Scientist: The target is translation elongation factor Ts from Paenibacillus: MTETVNESMNLTDTIELINRYQEIFSRQVKQAYQLGELDEAAYRKFMSESCLLEDIDEINGHFYDMFGQLVDYLQDRLSERIIKEAEFIENIGKDNPKYKEAMQKYDVLCNQLRASVERGRERENNE

The starting nanobody, numbered sequentially along its chain, is: QVQLVESGGGVVQPGRSLRLSCAASGSTFSILLMGWYRQAPGKQRELVASIIVGSSKTNYADSVKGRFTISRDNSKNTMYLQMNSLKPEDTAVYYCYALRYSETSSGTTIYRLYWGQGTQVTVSS

Computed backbone of the complex, before any changes:
């Protein structure tokens, strides 16, 4: 599946995509209930108790594993891009007209990786 | 100035193990990313293993997964690469690296990449 990876997507975009799918799912369940396509017991299962216990836990577990793998992949590619950009900057030197653009790209990549680490630390501290 | 010093390389038979060390010297600094690259004769430098500092997330090249383990001793500013079940294709010069950051008085973050000088690992019978 090498050609299906969107190299322009970053970690923040991936997290937003996850949140959007969760919102869409909840909206579809509510709409189906309003249209009479779900009885009250089915609605409760999909919105809370049943979704939390067995079916949602299994789906969420698989979902978290898949997204976890994608996040890990993107962080690894980001780390590799940082190293390549640093080597490029070293090779061209400060006098090259492309130096400023390369430094800006490098700074953006490094900031993205550090922000990812800081967000993880904030979650651990809030638990 | 920060200097990274590798040690632990050598000549070993296939199937044996080696442990590489990378010690940072100089002043204390914040590190974002550390790891190992290797370069065999006639080949491009390739990633072996890395750690994102702070999260302890590790990354390994597919060719070394399950055989190599990267670890870090925060108290000694030292990184290790445990290399088990070594193969002839692991023969290369192994370089450690560290991506360091600091903030200026204006609040701008500066990122600098440091490399070691390399240590030779040779796997042959």
């Amino acid at each position: 599946m090498t050609e299906t990876v969107n190299e322009s997507m970053n970690l923040t975009d991936t997290i937003e995509l996850i949140n959007r799918y969760q919102e869409i799912f909840s909206r579809q369940v509510k709409q189906a209930y309003q249209l009479g396509e779900l009885d009250e017991a089915a609605y409760r299962k999909f919105m809370s108790e049943s979704c939390l216990l067995e079916d949602i836990d299994e789906i969420n577990g698989h979902f978290y594993d898949m997204f976890g793998q994608l996040v890990d992949y993107l962080q690894d590619r980001l780390s590799e891009r940082i190293i390549k950009e640093a080597e490029f900057i070293e090779n061209i030197g400060k006098d090259n007209p492309k130096y400023k653009e390369a430094m800006q790209k490098y700074d953006v990549l490094c900031n993205q990786l550090r922000a990812s680490v800081e967000r993880g630390r904030e979650r651990e501290n809030n638990e | 100035q920060v200097q990274l010093v590798e040690s632990g390389g050598g000549v070993v038979q296939p199937g044996r193990s080696l442990r590489l060390s990378c010690a940072a010297s100089g002043s204390t600094f914040s590190i974002l990313l550390m790891g190992w690259y290797r370069q065999a004769p006639g080949k491009q430098r390739e990633l072996v293993a890395s750690i994102i500092v702070g999260s302890s997330k590790t990354n390994y090249a597919d060719s070394v997964k399950g055989r190599f383990t990267i670890s870090r001793d925060n108290s000694k500013n030292t990184m290790y690469l445990q290399m088990n079940s070594l193969k002839p294709e692991d023969t290369a010069v192994y370089y450690c690296y560290a991506l360091r950051y600091s903030e200026t008085s204006s609040g701008t973050t500066i990122y600098r990449l440091y490399w070691g000088q390399g240590t030779q690992v040779t796997v042959s019978s």

Colleague: None of these binders has been made or tested, so all structures and binding effects are predictions.

Scientist: What does I52L/S55G/I110T do in the first round?

Colleague: It is predicted to bind worse, so the parent sequence stays. In the binder's CDR2, Ile52 originally rests against target Gln75 and Ser55 grazes target Val117, while Ile110 in CDR3 has no lasting contact. The variant has no reliable placement, leaving the cause unclear.

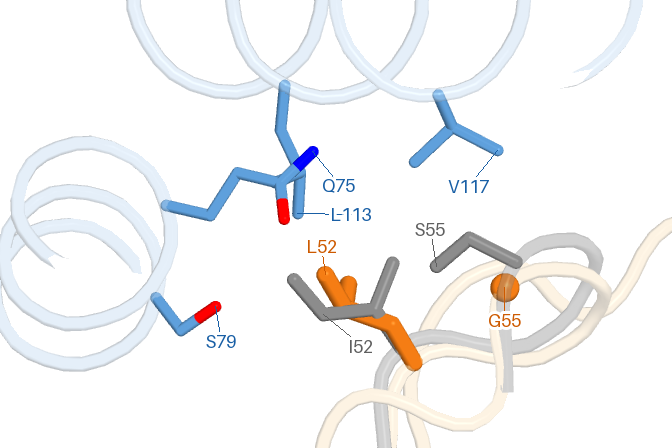
I52L and S55G near target Gln75, Leu113 and Val117, with old side chains gray, new ones orange and target residues blue. Here and below, any dashes link polar atoms that lie close in one sampled model; the discussion ignores those that don't recur across predictions.

Scientist: And L32I/Y97F/Y111L?

Colleague: The modelled interface deteriorates sharply, and no convincing arrangement emerges. In the parent sequence, CDR1's Leu32 lies against target Leu113 and Arg114, and CDR3's Tyr97 against target Ile83. Binder Tyr111 covers target Tyr106, Cys110 and Asn111, hydrogen-bonding to Asn111 and through a backbone link to Tyr106. Leucine lacks its ring and hydroxyl, which may matter.

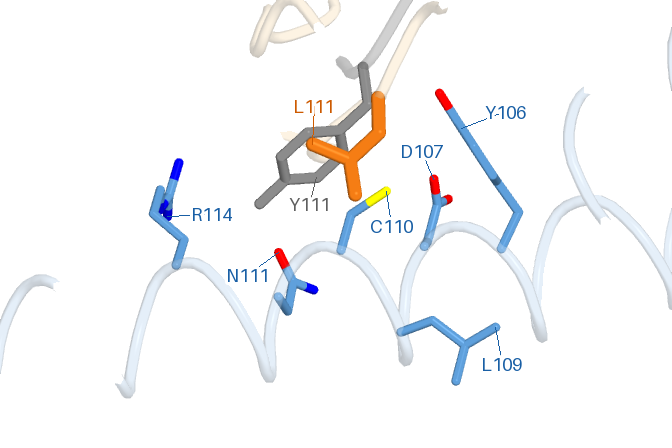
Y111L, overlaid on the earlier pose, near target Tyr106, Cys110 and Asn111.

Scientist: How does Y101N/L113V fare in CDR3?

Colleague: It is predicted to bind far worse, with its position uncertain. Binder Tyr101 normally leans on target Arg114, and binder Leu113 on target Ile83 and Ala86. Both replacements are smaller and might fall short of those partners.

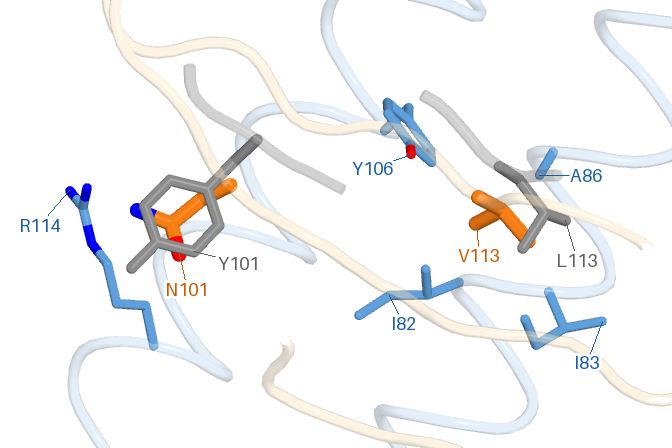
L113V and Y101N near target Ile83, Ala86 and Arg114.

Scientist: What about I52L/S55I?

Colleague: This pair is predicted to bind more tightly and becomes the parent sequence. Binder Leu52 keeps target Gln75 and also reaches target Leu113 and Val117. Where serine only grazed Val117, binder Ile55 nestles against target Val117, Gly120 and Arg121. Binder Leu32 also gains Val117, and binder Tyr111 a hydrogen bond to target Arg114. Covering more nonpolar helix surface probably helps, though the first round shows that Leu52 is no guarantee.

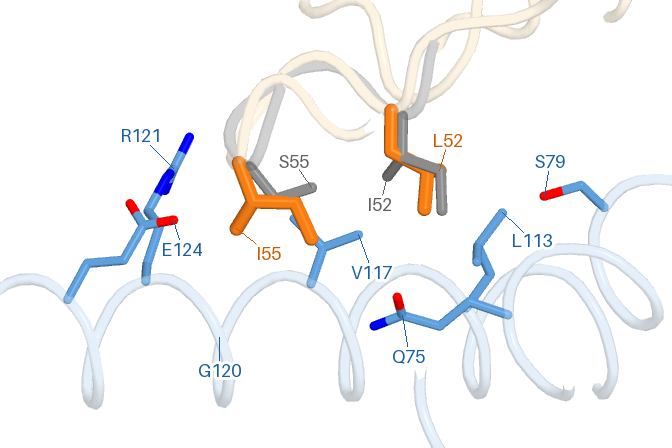
I52L and S55I near target Gln75, Leu113, Val117, Gly120 and Arg121.

Scientist: Where does L33I/Y111K take that?

Colleague: To much weaker predicted binding, without a dependable pose. The mutations alter CDR1's Leu33, which sits on target Ser79, and the well-connected binder Tyr111. Like leucine earlier, lysine cannot supply tyrosine's flat ring, and it would also bring positive charge near target Arg114.

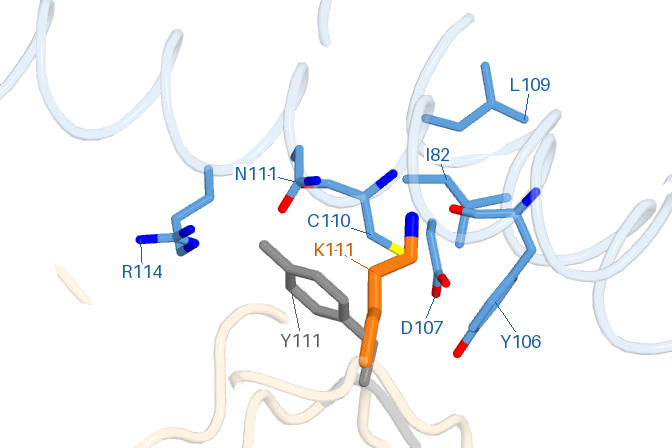
Y111K, overlaid on the earlier pose, near target Tyr106, Asn111 and Arg114.

Scientist: Suppose the round is L33K/N59L/Y101R.

Colleague: That is predicted to be severely damaging, and the binder has no clear placement. In the parent sequence, Leu33 meets target Ser79, CDR2's Asn59 meets target Asp76, and Tyr101 meets target Arg114. A nonpolar group beside aspartate or one arginine beside another could be costly, but the effects cannot be separated.

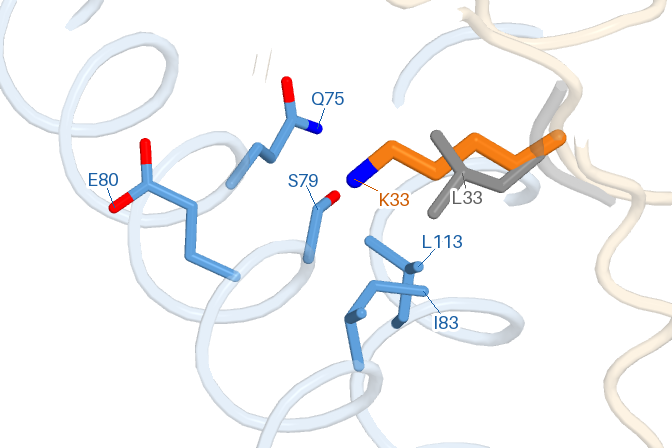
L33K, overlaid on the earlier pose, near target Ser79, Glu80 and Ile83.

Scientist: What happens with L52I/Y97F?

Colleague: The modelled interface deteriorates greatly. Back to isoleucine, binder position 52 keeps target Gln75 but loses target Leu113 and Val117, suggesting that leucine's branching fits better. Binder Phe97 still touches target Ile83. Binder Leu33 and Leu47 gain Ile83 as Tyr37 leaves it, binder Arg45 loses its salt bridge to target Glu87, and binder Ile55 slips off target Arg121.

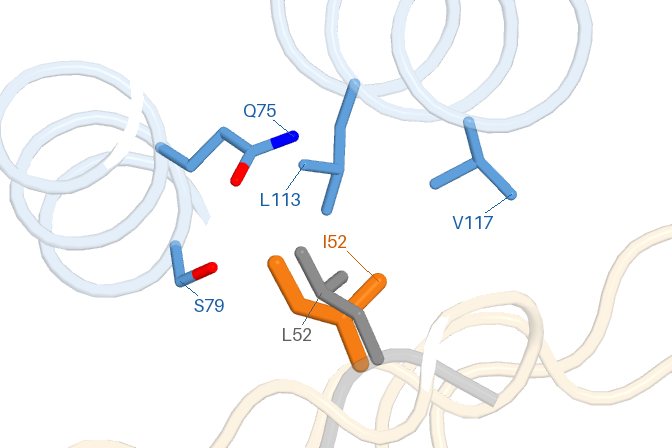
L52I near target Gln75, Leu113 and Val117.

Scientist: And F29S/S30N/K57N?

Colleague: It is predicted to be advantageous, and all three mutations pass into the parent sequence. CDR1 positions 29 and 30 make no stable contact before or after. In CDR2, Lys57 contacted target Asp72 and Gln75 and formed a salt bridge with Asp76, whereas the shorter Asn57 hydrogen-bonds to Gln75 and Asp76. Binder Val53 and Ser56 gain backbone hydrogen bonds with target Arg121 and Glu124, and binder Leu47 meets target Glu80. Against that, binder Leu32 leaves target Leu113, and binder Tyr111 loses its hydrogen bond to target Arg114. CDR2 may be seated better, though no mutation can take sole credit.

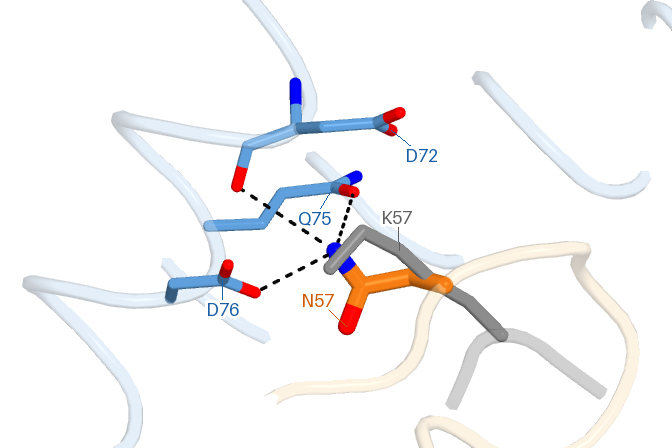
K57N near target Asp72, Gln75 and Asp76.

Scientist: What comes of L99W/R112F in CDR3?

Colleague: Predicted binding is far weaker, and the pose is unresolved. Binder Leu99 ordinarily fits against target Ile82 and Cys110, while binder Arg112 just brushes target Tyr106. Tryptophan may be too bulky for leucine's space.

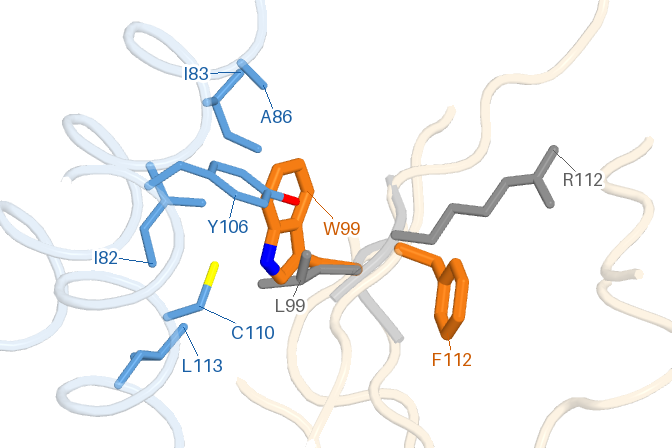
L99W and R112F, overlaid on the earlier pose, near target Ile82, Tyr106 and Cys110.

Scientist: How about L33I/G54Q/N59H?

Colleague: The variant is predicted to bind much worse. Binder Ile33 keeps target Ser79 but loses leucine's contact with target Leu113, which binder Leu32 picks up. Binder Gln54, like glycine, only skims the target. Binder His59 hydrogen-bonds to target Asp76, where asparagine bonded to Glu80. Both new CDR2 backbone bonds vanish, as does binder Leu47's contact with Glu80, so the loop may have shifted.

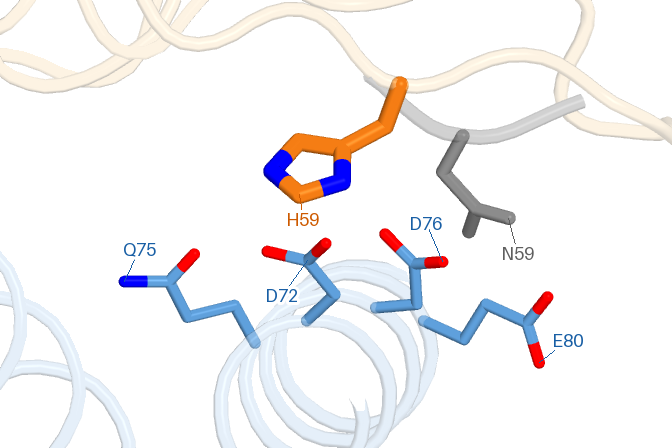
N59H near target Asp76 and Glu80.

Scientist: And N59L/Y101R as a pair?

Colleague: This is predicted to be highly damaging, with no trustworthy placement, even with binder Leu33 intact. Leucine's side chain cannot replace binder Asn59's hydrogen bond to target Glu80, and arginine at binder position 101 might repel target Arg114.

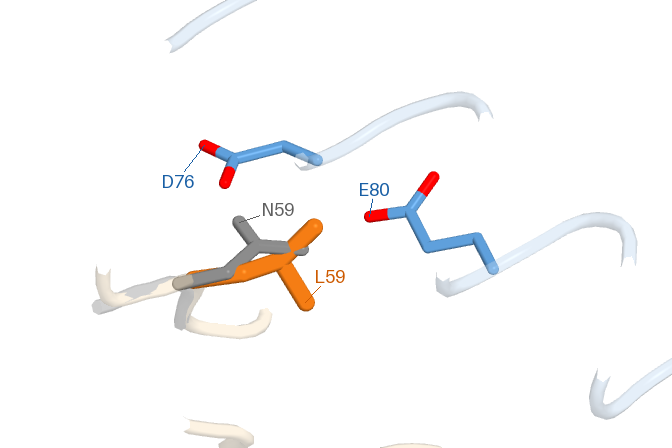
N59L, overlaid on the earlier pose, near target Asp76 and Glu80.

Scientist: What does L33I/N57R give?

Colleague: A large deterioration in the modelled interface. Binder Arg57 forms salt bridges with target Asp72 and Asp76 and keeps a hydrogen bond to Gln75, yet binder Ile33 scarcely reaches target Ser79. The backbone bonds of binder Val53 and Ser56 disappear, along with Asn59's bond to target Glu80. The added charge pairing apparently fails to offset those losses.

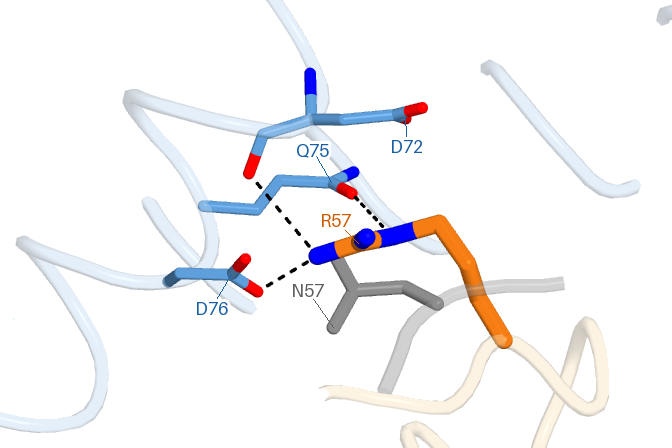
N57R near target Asp72, Gln75 and Asp76.

Scientist: What is the prediction for G54N/Y101H/Y111F?

Colleague: It is predicted to bind far more weakly, with no settled pose. Binder Gly54 only grazes target Arg121 and Glu124, so it may serve the loop's shape. Histidine at binder position 101 offers target Arg114 a smaller ring. Binder Phe111 keeps a ring but lacks the hydroxyl, possibly costing the hydrogen bond to target Asn111.

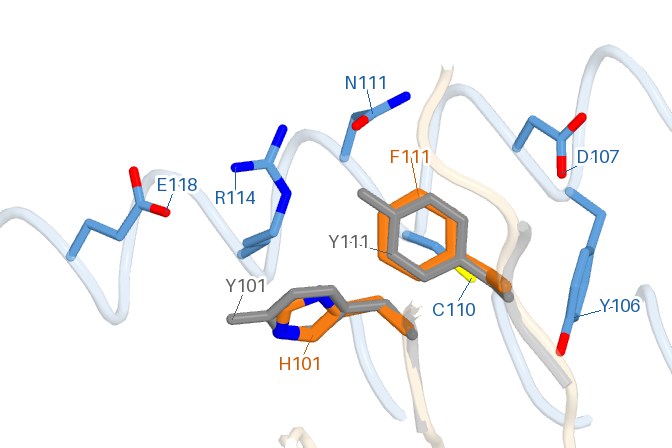
Y111F and Y101H near target Tyr106, Asn111 and Arg114.

Scientist: And G54E/T104S?

Colleague: The pair is predicted to bind much worse. Binder Glu54 gains a salt bridge with target Arg121, and CDR3 position 104 has no lasting contact either way. However, both CDR2 backbone bonds are lost, as is binder Asn57's bond to target Asp76. Glycine may permit a loop shape that glutamine, asparagine and glutamate disfavor.

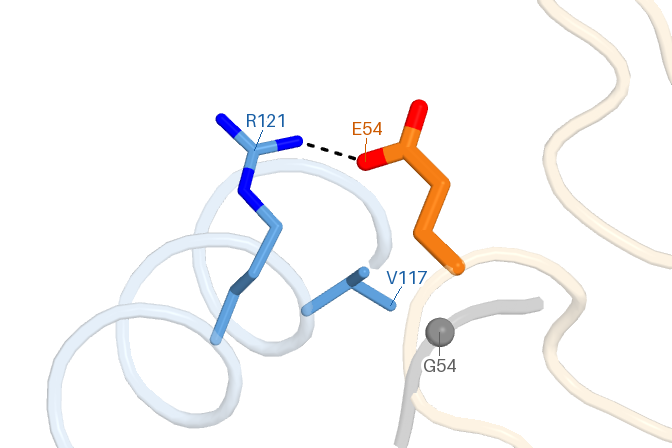
G54E near target Val117 and Arg121.

Scientist: What about N57T/L99Y?

Colleague: The modelled interface deteriorates badly, leaving no credible pose. Threonine may not reproduce binder Asn57's bonds to target Gln75 and Asp76. At binder position 99, tyrosine, like tryptophan, could crowd target Ile82 and Cys110.

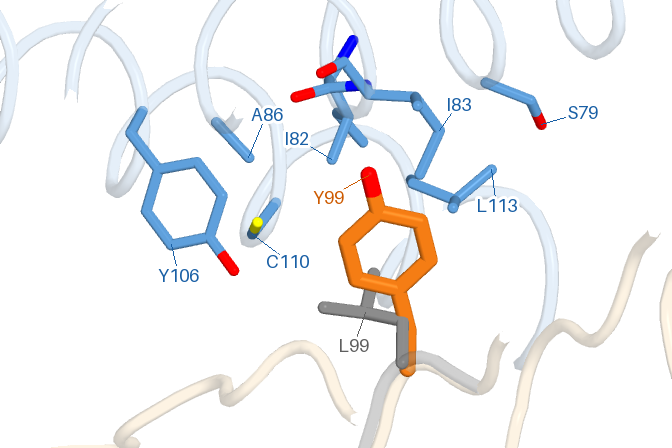
L99Y, overlaid on the earlier pose, near target Ile82 and Cys110.

Scientist: Which design comes out best overall?

Colleague: The one carrying F29S/S30N/I52L/S55I/K57N. It is predicted to bind far better than the start, with moderate confidence in its interface: QVQLVESGGGVVQPGRSLRLSCAASGSTSNILLMGWYRQAPGKQRELVASILVGISNTNYADSVKGRFTISRDNSKNTMYLQMNSLKPEDTAVYYCYALRYSETSSGTTIYRLYWGQGTQVTVSS

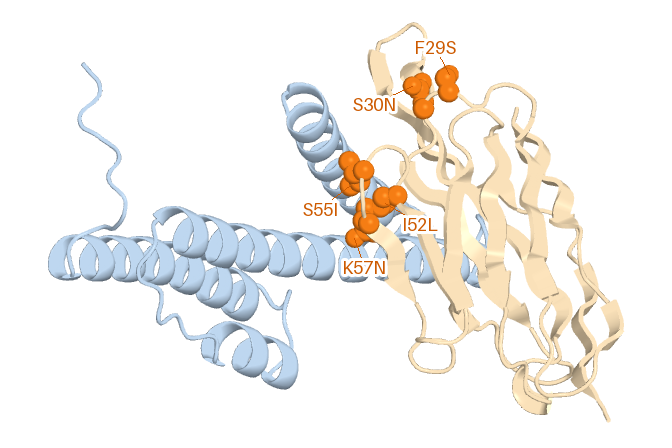
The final complex, with the target pale blue, the binder pale orange and side chains that differ from the start as orange spheres.

Scientist: So what does this target want from a binder?

Colleague: The predictions favor aliphatic side chains against its helices: binder Leu52, Ile55, Leu32 and Leu33 around target Leu113 and Val117, Leu99 against target Ile82 and Cys110, and binder Leu47 and Leu113, alongside Tyr97, on target Ile83. They favor tyrosines at binder positions 101 and 111, covering target Arg114, Tyr106 and Asn111, with binder Glu103 pairing with Arg114. Asparagines at binder positions 57 and 59 suit target Gln75, Asp76 and Glu80, and glycine at 54 accompanies CDR2's backbone bonds to target Arg121 and Glu124.

They disfavor large rings at binder position 99, isoleucine at 33, positive charge near target Arg114, and salt bridges gained at the expense of those backbone bonds. Since every round combines mutations, each single-position preference remains an inference.